Substitutions in a helical minibinder against a DUF1499 domain-containing protein

The starting design was a 92-residue, four-helix minibinder set against a DUF1499 domain-containing protein from an unclassified member of the Bacteroidota. All structures and binding outcomes here were predicted from models of the complex, and none was measured.

Target sequence: MKHFTKHETVNNDSCTSLYSGVSKDELDKEVDKLFKYRGYKLKEGTPGNATYEKGSKTMRILFGAFAKHFVFKIKSYSNEPDTVKVTVVKGTSGIAGGLVGMKQVKNELTRISNVLETI

Starting binder sequence: DEAERLIRIAEKMVESGDPNALKEFKEGDKLLEEAIEEGLDEEVDFASDVAYSLFEKAEGSDEEAAIAIIAGAAELVKKLVEYLLKKLKKKQ

The binder sat around the target's G64–K68 loop and the helices nearby. Binder A3, L6 and A10 met the target helix carrying T58, M59, L62 and F63. Binder L22, F25, F55 and I70 surrounded target F63, while L32, A51, F55, V77 and L80 enclosed target F66. Binder I36 and E37 reached a second patch at target L99, V100 and K103. At the edge, binder D41, D45 and D49 formed salt bridges with target K103, R111 and K68, respectively.

Round 1 tested Y52K, and the interface was predicted to bind far worse. Binder Y52 had lain against target K54, G55, A67 and K68 and hydrogen-bonded to the G55 backbone. The variant could not be placed reliably, but a new positive charge beside the target's two lysines was a likely cause. The starting design remained the parent sequence.

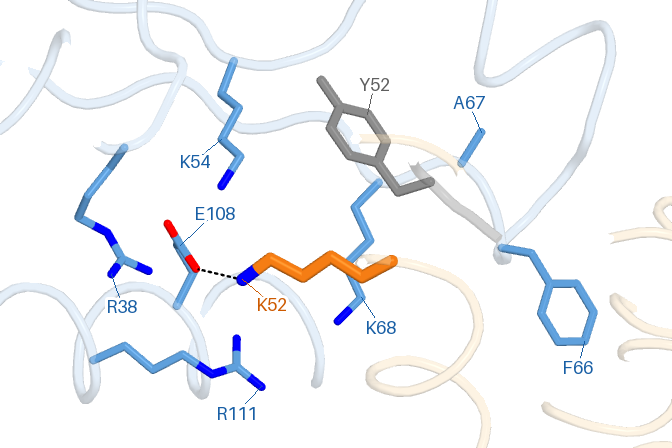
Y52K near target K54, A67 and K68, with the old side chain in gray, the new one in orange and target residues in blue. Dashes in these pictures mark polar contacts in a single prediction; only those that persist from model to model count as bonds in the text.

With L32Y+F55M+I70F in round 2, the binder was expected to hold the target more loosely, and the set was dropped. Binder L32 had touched target A65, F66 and V100, F55 had covered M59, F63, F66 and A67, and I70 had met F63. No dependable pose emerged. The added rings may have crowded the target's phenylalanines, although no single substitution could be blamed.

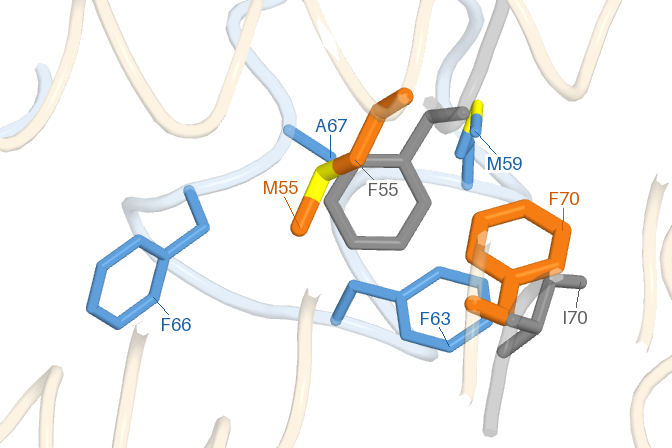
F55M and I70F beside target M59, F63, F66 and A67.

Swapped into the parent sequence in round 3, E33F+F55K+E56T severely impaired predicted binding and was discarded. Binder E33 had only brushed target L99 and V100, and E56 had grazed G39, whereas F55 lay in the hydrophobic center. Burying a lysine there seemed the likeliest problem, but the variant gave no trustworthy pose to inspect.

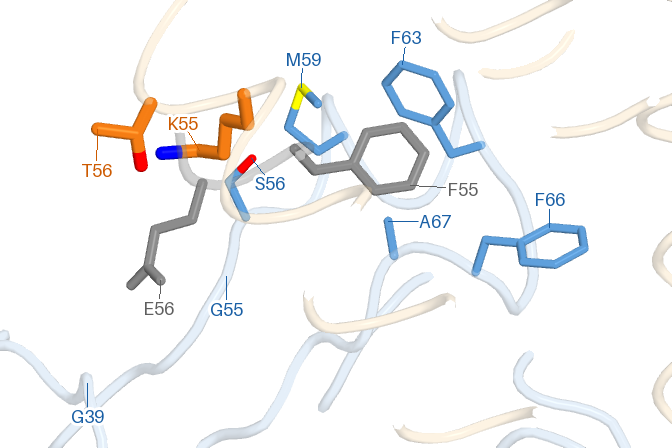
F55K and E56T with target G39, M59, F63 and F66.

For L6I+L32I+E33L in round 4, the modelled interface bound far worse, so the parent sequence stood. Binder L6 had rested on target T58 and M59, and L32 and E33 lay near V100. The complex became too uncertain to assign new contacts, and the old ones did not explain so large a loss.

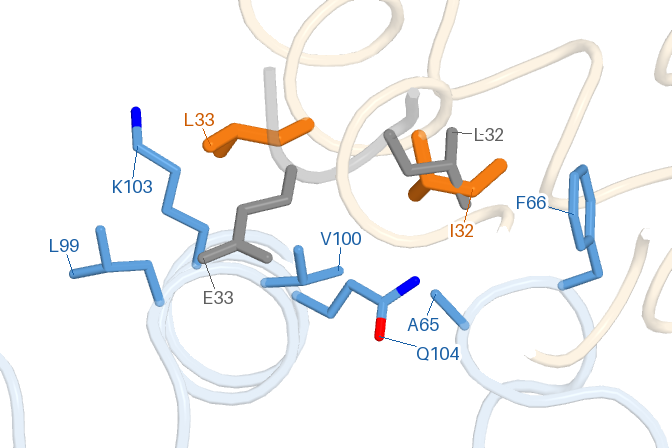
L32I and E33L near target A65, F66, L99 and V100.

Once S48T was introduced in round 5, the binder was predicted to bind more tightly. Binder S48 had touched target K68 and hydrogen-bonded to Q104. Threonine gave up that bond but lay against both F66 and K68, while binder I36 lost contact with target V100. The extra methyl group probably filled space beside the loop. This variant became the parent sequence.

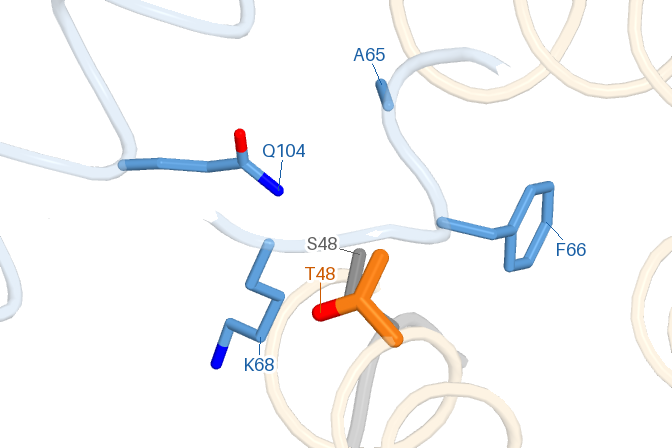
S48T among target A65, F66, K68 and Q104.

In round 6, D29H+E37D+D41K sharply weakened computed binding and was set aside. Binder D29 had hydrogen-bonded to the target's A65 backbone, E37 had touched L99, and D41 in this parent had hydrogen-bonded to N107. The variant had no reliable placement. Losing the backbone bond or adding positive charge near target K103 could each have contributed.

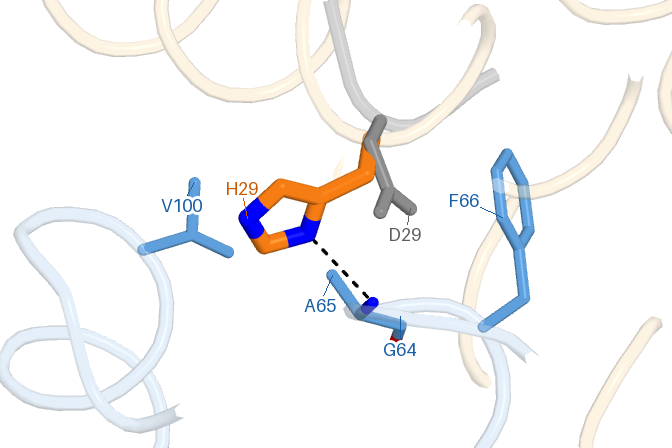
D29H beside target G64, A65 and F66.

For the I36A+Y52T+F55L variant of round 7, the interface was predicted to bind better. Binder A36 kept isoleucine's contact with target L99 and formed a hydrogen bond from its own backbone to K103. T52 gave up tyrosine's contacts with target K54 and G55 but hydrogen-bonded to the backbone of F66 and K68, including a backbone-to-backbone bond with F66. L55 still covered target F63, F66 and A67, though not M59.

Elsewhere, binder F25 gained target F66 and E33 bonded to the L99 backbone, while A10 and L22 lost F63 and L32 lost A65. All three new side chains were smaller, which may have let the backbones approach more closely. They were carried forward together, with their separate contributions unknown.

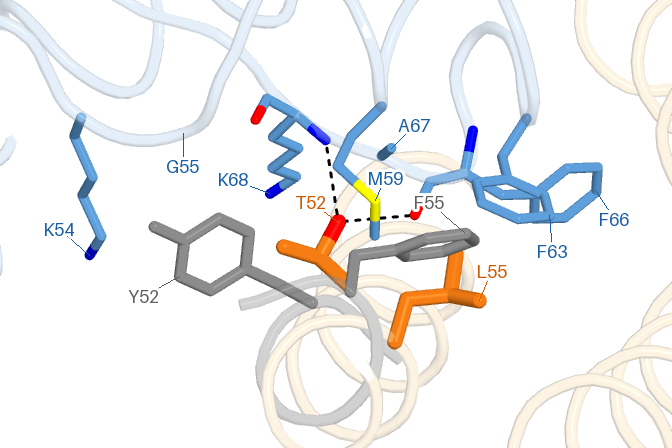
Y52T and F55L along target F63, F66, A67 and K68.

With E33Q+A47I+T52N in round 8, the binder was expected to grip the target more tightly. Binder E33 had hydrogen-bonded to the backbone of target L99 and V100, and Q33 added G97. An amide can donate as well as accept hydrogen bonds, which plausibly suited this exposed backbone. N52 retained the backbone-to-backbone bond with target F66 and the bond to K68, and I47 grazed F66 where alanine had made no steady contact. Binder D29 lost its contact with target G64, and D45 its salt bridges to K68 and R111. The whole set entered the parent sequence.

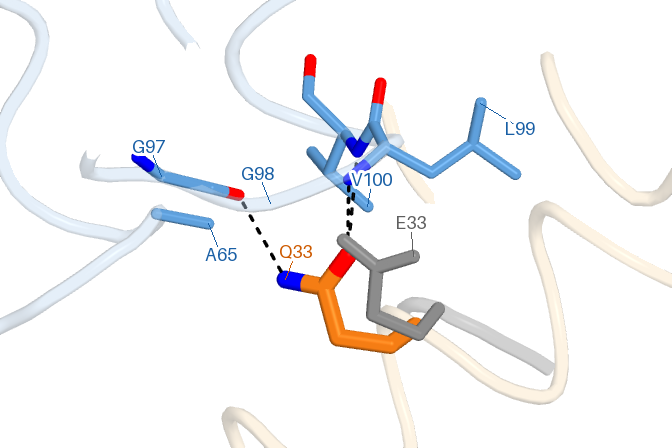
E33Q facing target G97, G98, L99 and V100.

Placed in that parent in round 9, Q33R+E59A+V77M greatly impaired predicted binding and was not kept. Binder R33 lost glutamine's backbone bonds and only skimmed target V100. A59 lost glutamate's hydrogen bond to target S56 and its contact with M59, while M77 still met F66. Binder L6 and L55 also slipped from target T58 and M59, respectively. The loss probably reflected weakening at both ends of the site.

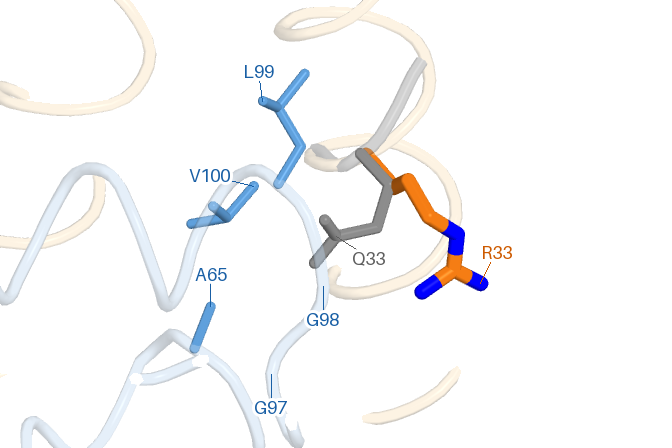
Q33R near target G97, G98, L99 and V100.

For A21V+Q33E+N52S in round 10, the computed interface bound worse, leaving the parent sequence unchanged. Binder position 21 made no steady contact with either side chain, and S52 kept the bonds to the target's F66 and K68 backbone. E33 bonded only to L99, losing G97 and V100. That pointed to position 33, without isolating it. New contacts elsewhere, including a salt bridge from binder D45 to target K68, did not compensate.

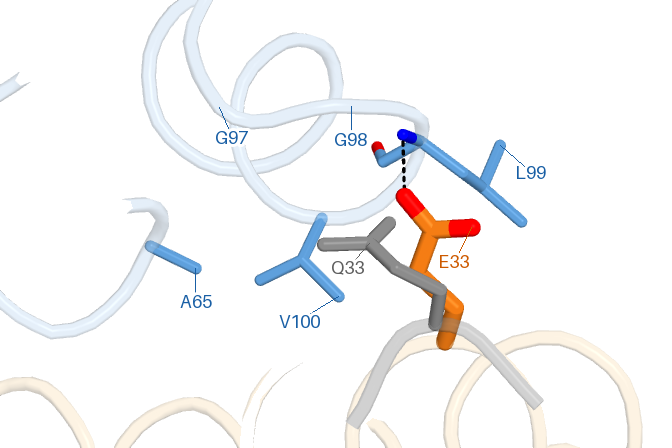
Q33E alongside target G97, L99 and V100.

Once D29V+T48K+E59L was introduced in round 11, the binder was predicted to bind far more loosely, and the set was rejected. Binder D29 had bonded to the target's A65 backbone, T48 now rested on A65, and E59 had bonded to S56. No credible pose was found. Valine and leucine side chains cannot form those hydrogen bonds, and lysine may have been too long for the space beside the loop.

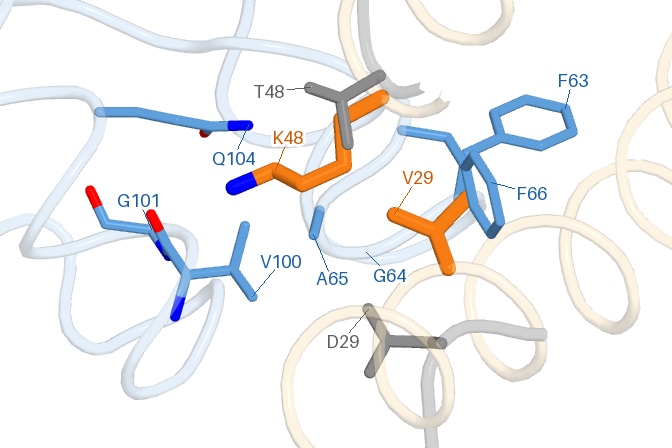
T48K and D29V laid onto the parent's pose, near target G64, A65, F66 and Q104.

In round 12, L22F left modelled binding about the same. Leucine and phenylalanine at this binder position both lay against target F63, so the site apparently accepted a larger hydrophobic group without rewarding it. The parent sequence kept L22.

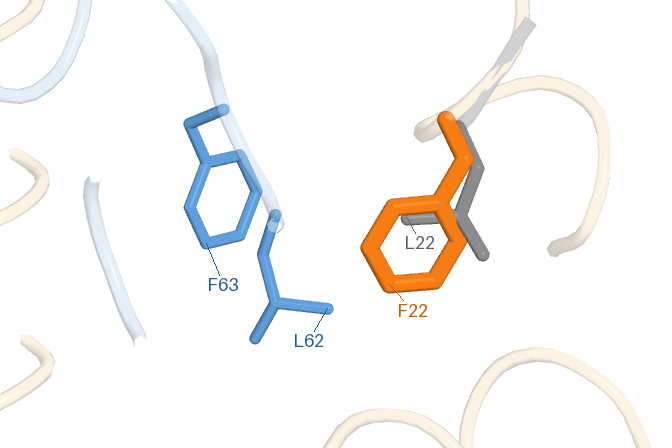
L22F next to target L62 and F63.

For T48E+N52W+V77W in round 13, the interface was expected to bind far worse, and none of the three was kept. Binder T48, N52 and V77 had all sat against the target's A65–K68 stretch. The variant's position was unresolved, but two tryptophans and a longer, charged side chain may have overfilled the space around that loop.

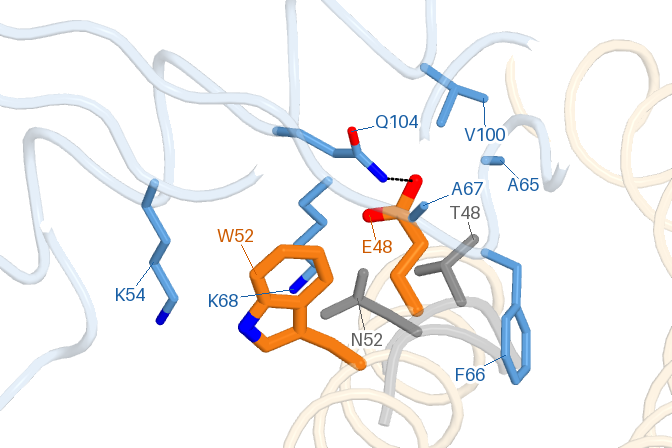
N52W and T48E around target A65, F66, A67 and K68.

With G28I alone in round 14, the binder was predicted to hold the target far more weakly. Both glycine and isoleucine made only glancing contact with target F66, yet binder F25 and L32 lost their contacts with that ring. Binder L6 also left target T58, while I7 and A10 gained contacts along the same target helix. The added bulk seemed to have shifted the fit around F66, and G28 stayed.

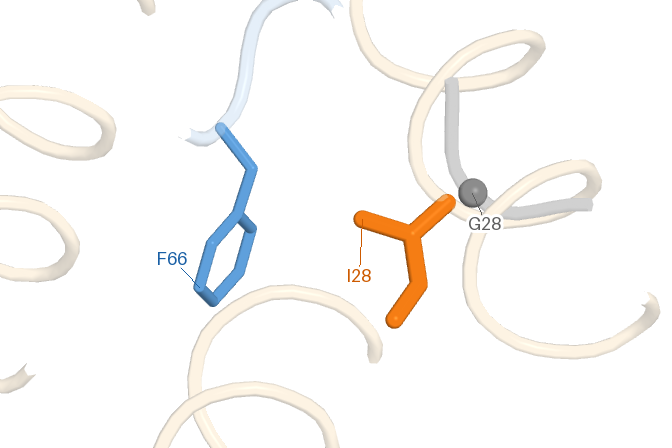
G28I beside target F66.

Swapped into the parent sequence in round 15, T48S weakened predicted binding. Binder T48 had rested against target A65, whereas serine only brushed A65, F66, K68 and Q104. This reversal agreed with round 5 in a different background, supporting the inference that the methyl group improved the fit. T48 was retained.

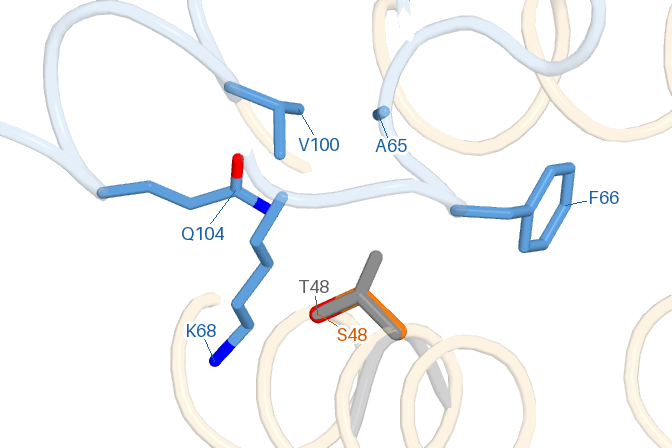
T48S near target A65, F66, K68 and Q104.

For L6I+A36K+E37K in round 16, the modelled interface bound about as before, and the parent sequence stood. Binder I6 kept the contacts with target T58 and M59, and K37 still touched L99. K36 lay along target L99, V100 and K103, but lost alanine's backbone bond and brought like charges close together. Added contact may have offset those costs.

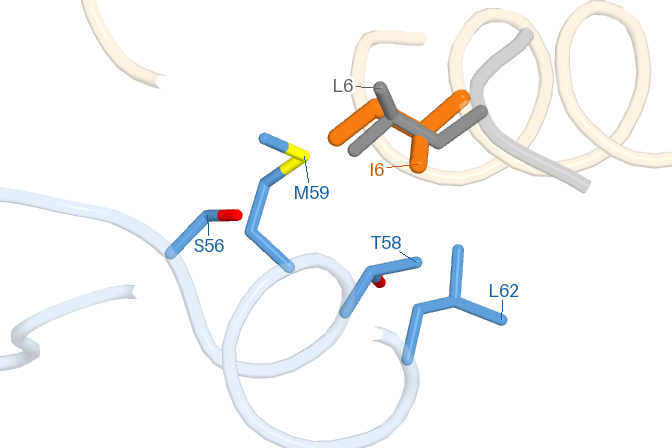
L6I against target T58 and M59.

Once L6V+L32A+Q33M was introduced in round 17, the binder was predicted to bind more loosely, so the set was dropped. Binder V6 still met target T58 and M59, but A32 no longer reached F66. M33 touched target G97 and V100 without glutamine's hydrogen bonds. Binder A36 also lost target L99 and K103, and L55 lost M59, although D45 gained a salt bridge to K103. Poorer cover of F66 and the missing backbone bonds were both plausible causes.

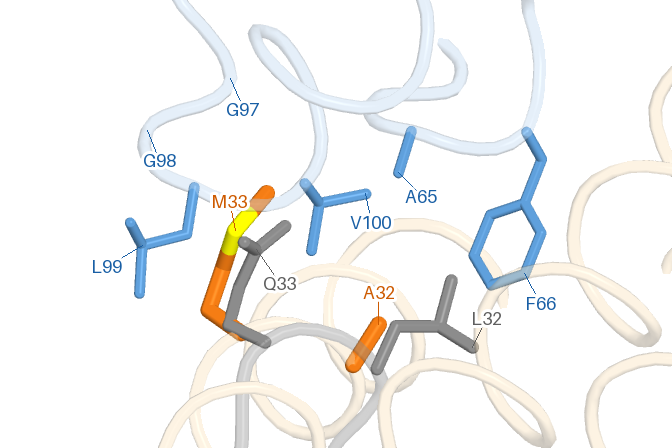
Q33M and L32A near target F66, G97 and V100.

The best design overall was the round 8 variant, which differed from the start by E33Q+I36A+A47I+S48T+Y52N+F55L. It was predicted to bind far better than the starting design, and its interface was modelled with confidence.

Final binder sequence: DEAERLIRIAEKMVESGDPNALKEFKEGDKLLQEAAEEGLDEEVDFITDVANSLLEKAEGSDEEAAIAIIAGAAELVKKLVEYLLKKLKKKQ

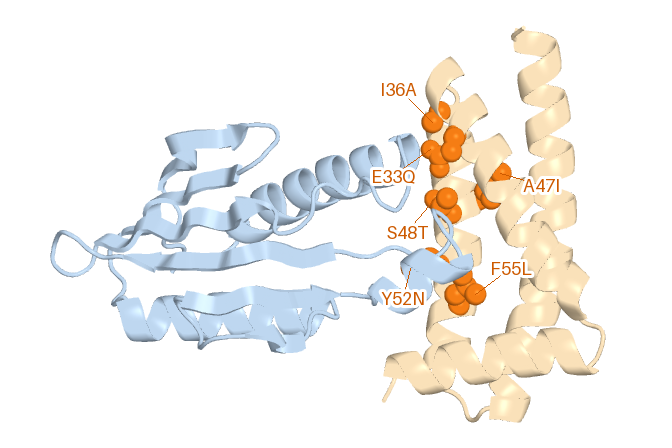
The final complex, with the target in pale blue, the binder in pale orange and side chains that differ from the start as orange spheres.

The predictions favored a close hydrophobic fit around target F63 and F66, supplied by binder L22, F25, L32, A51, L55, I70 and V77, with L6 covering target T58 and M59. Phenylalanine was tolerated at binder position 22, but position 28 favored glycine over isoleucine, and position 48 favored threonine over serine. These preferences came from single substitutions and were the clearest.

Around that center, the predictions favored hydrogen bonds to the target's backbone: binder D29 to A65, a compact polar residue at position 52 to the F66–K68 stretch, and Q33 to G97, L99 and V100. A small residue at binder position 36 fitted beside target K103, though lysine was tolerated in combination. Binder E59, D41 and D49 completed the rim at target S56, K103 and K68. The evidence for these positions came mostly from combined substitutions and modelled contacts. On the same predictions, a binder should avoid lysine at position 52 and extra bulk at position 28, and probably also charge at position 55, large rings crowding F66, and replacements that give up the backbone hydrogen bonds.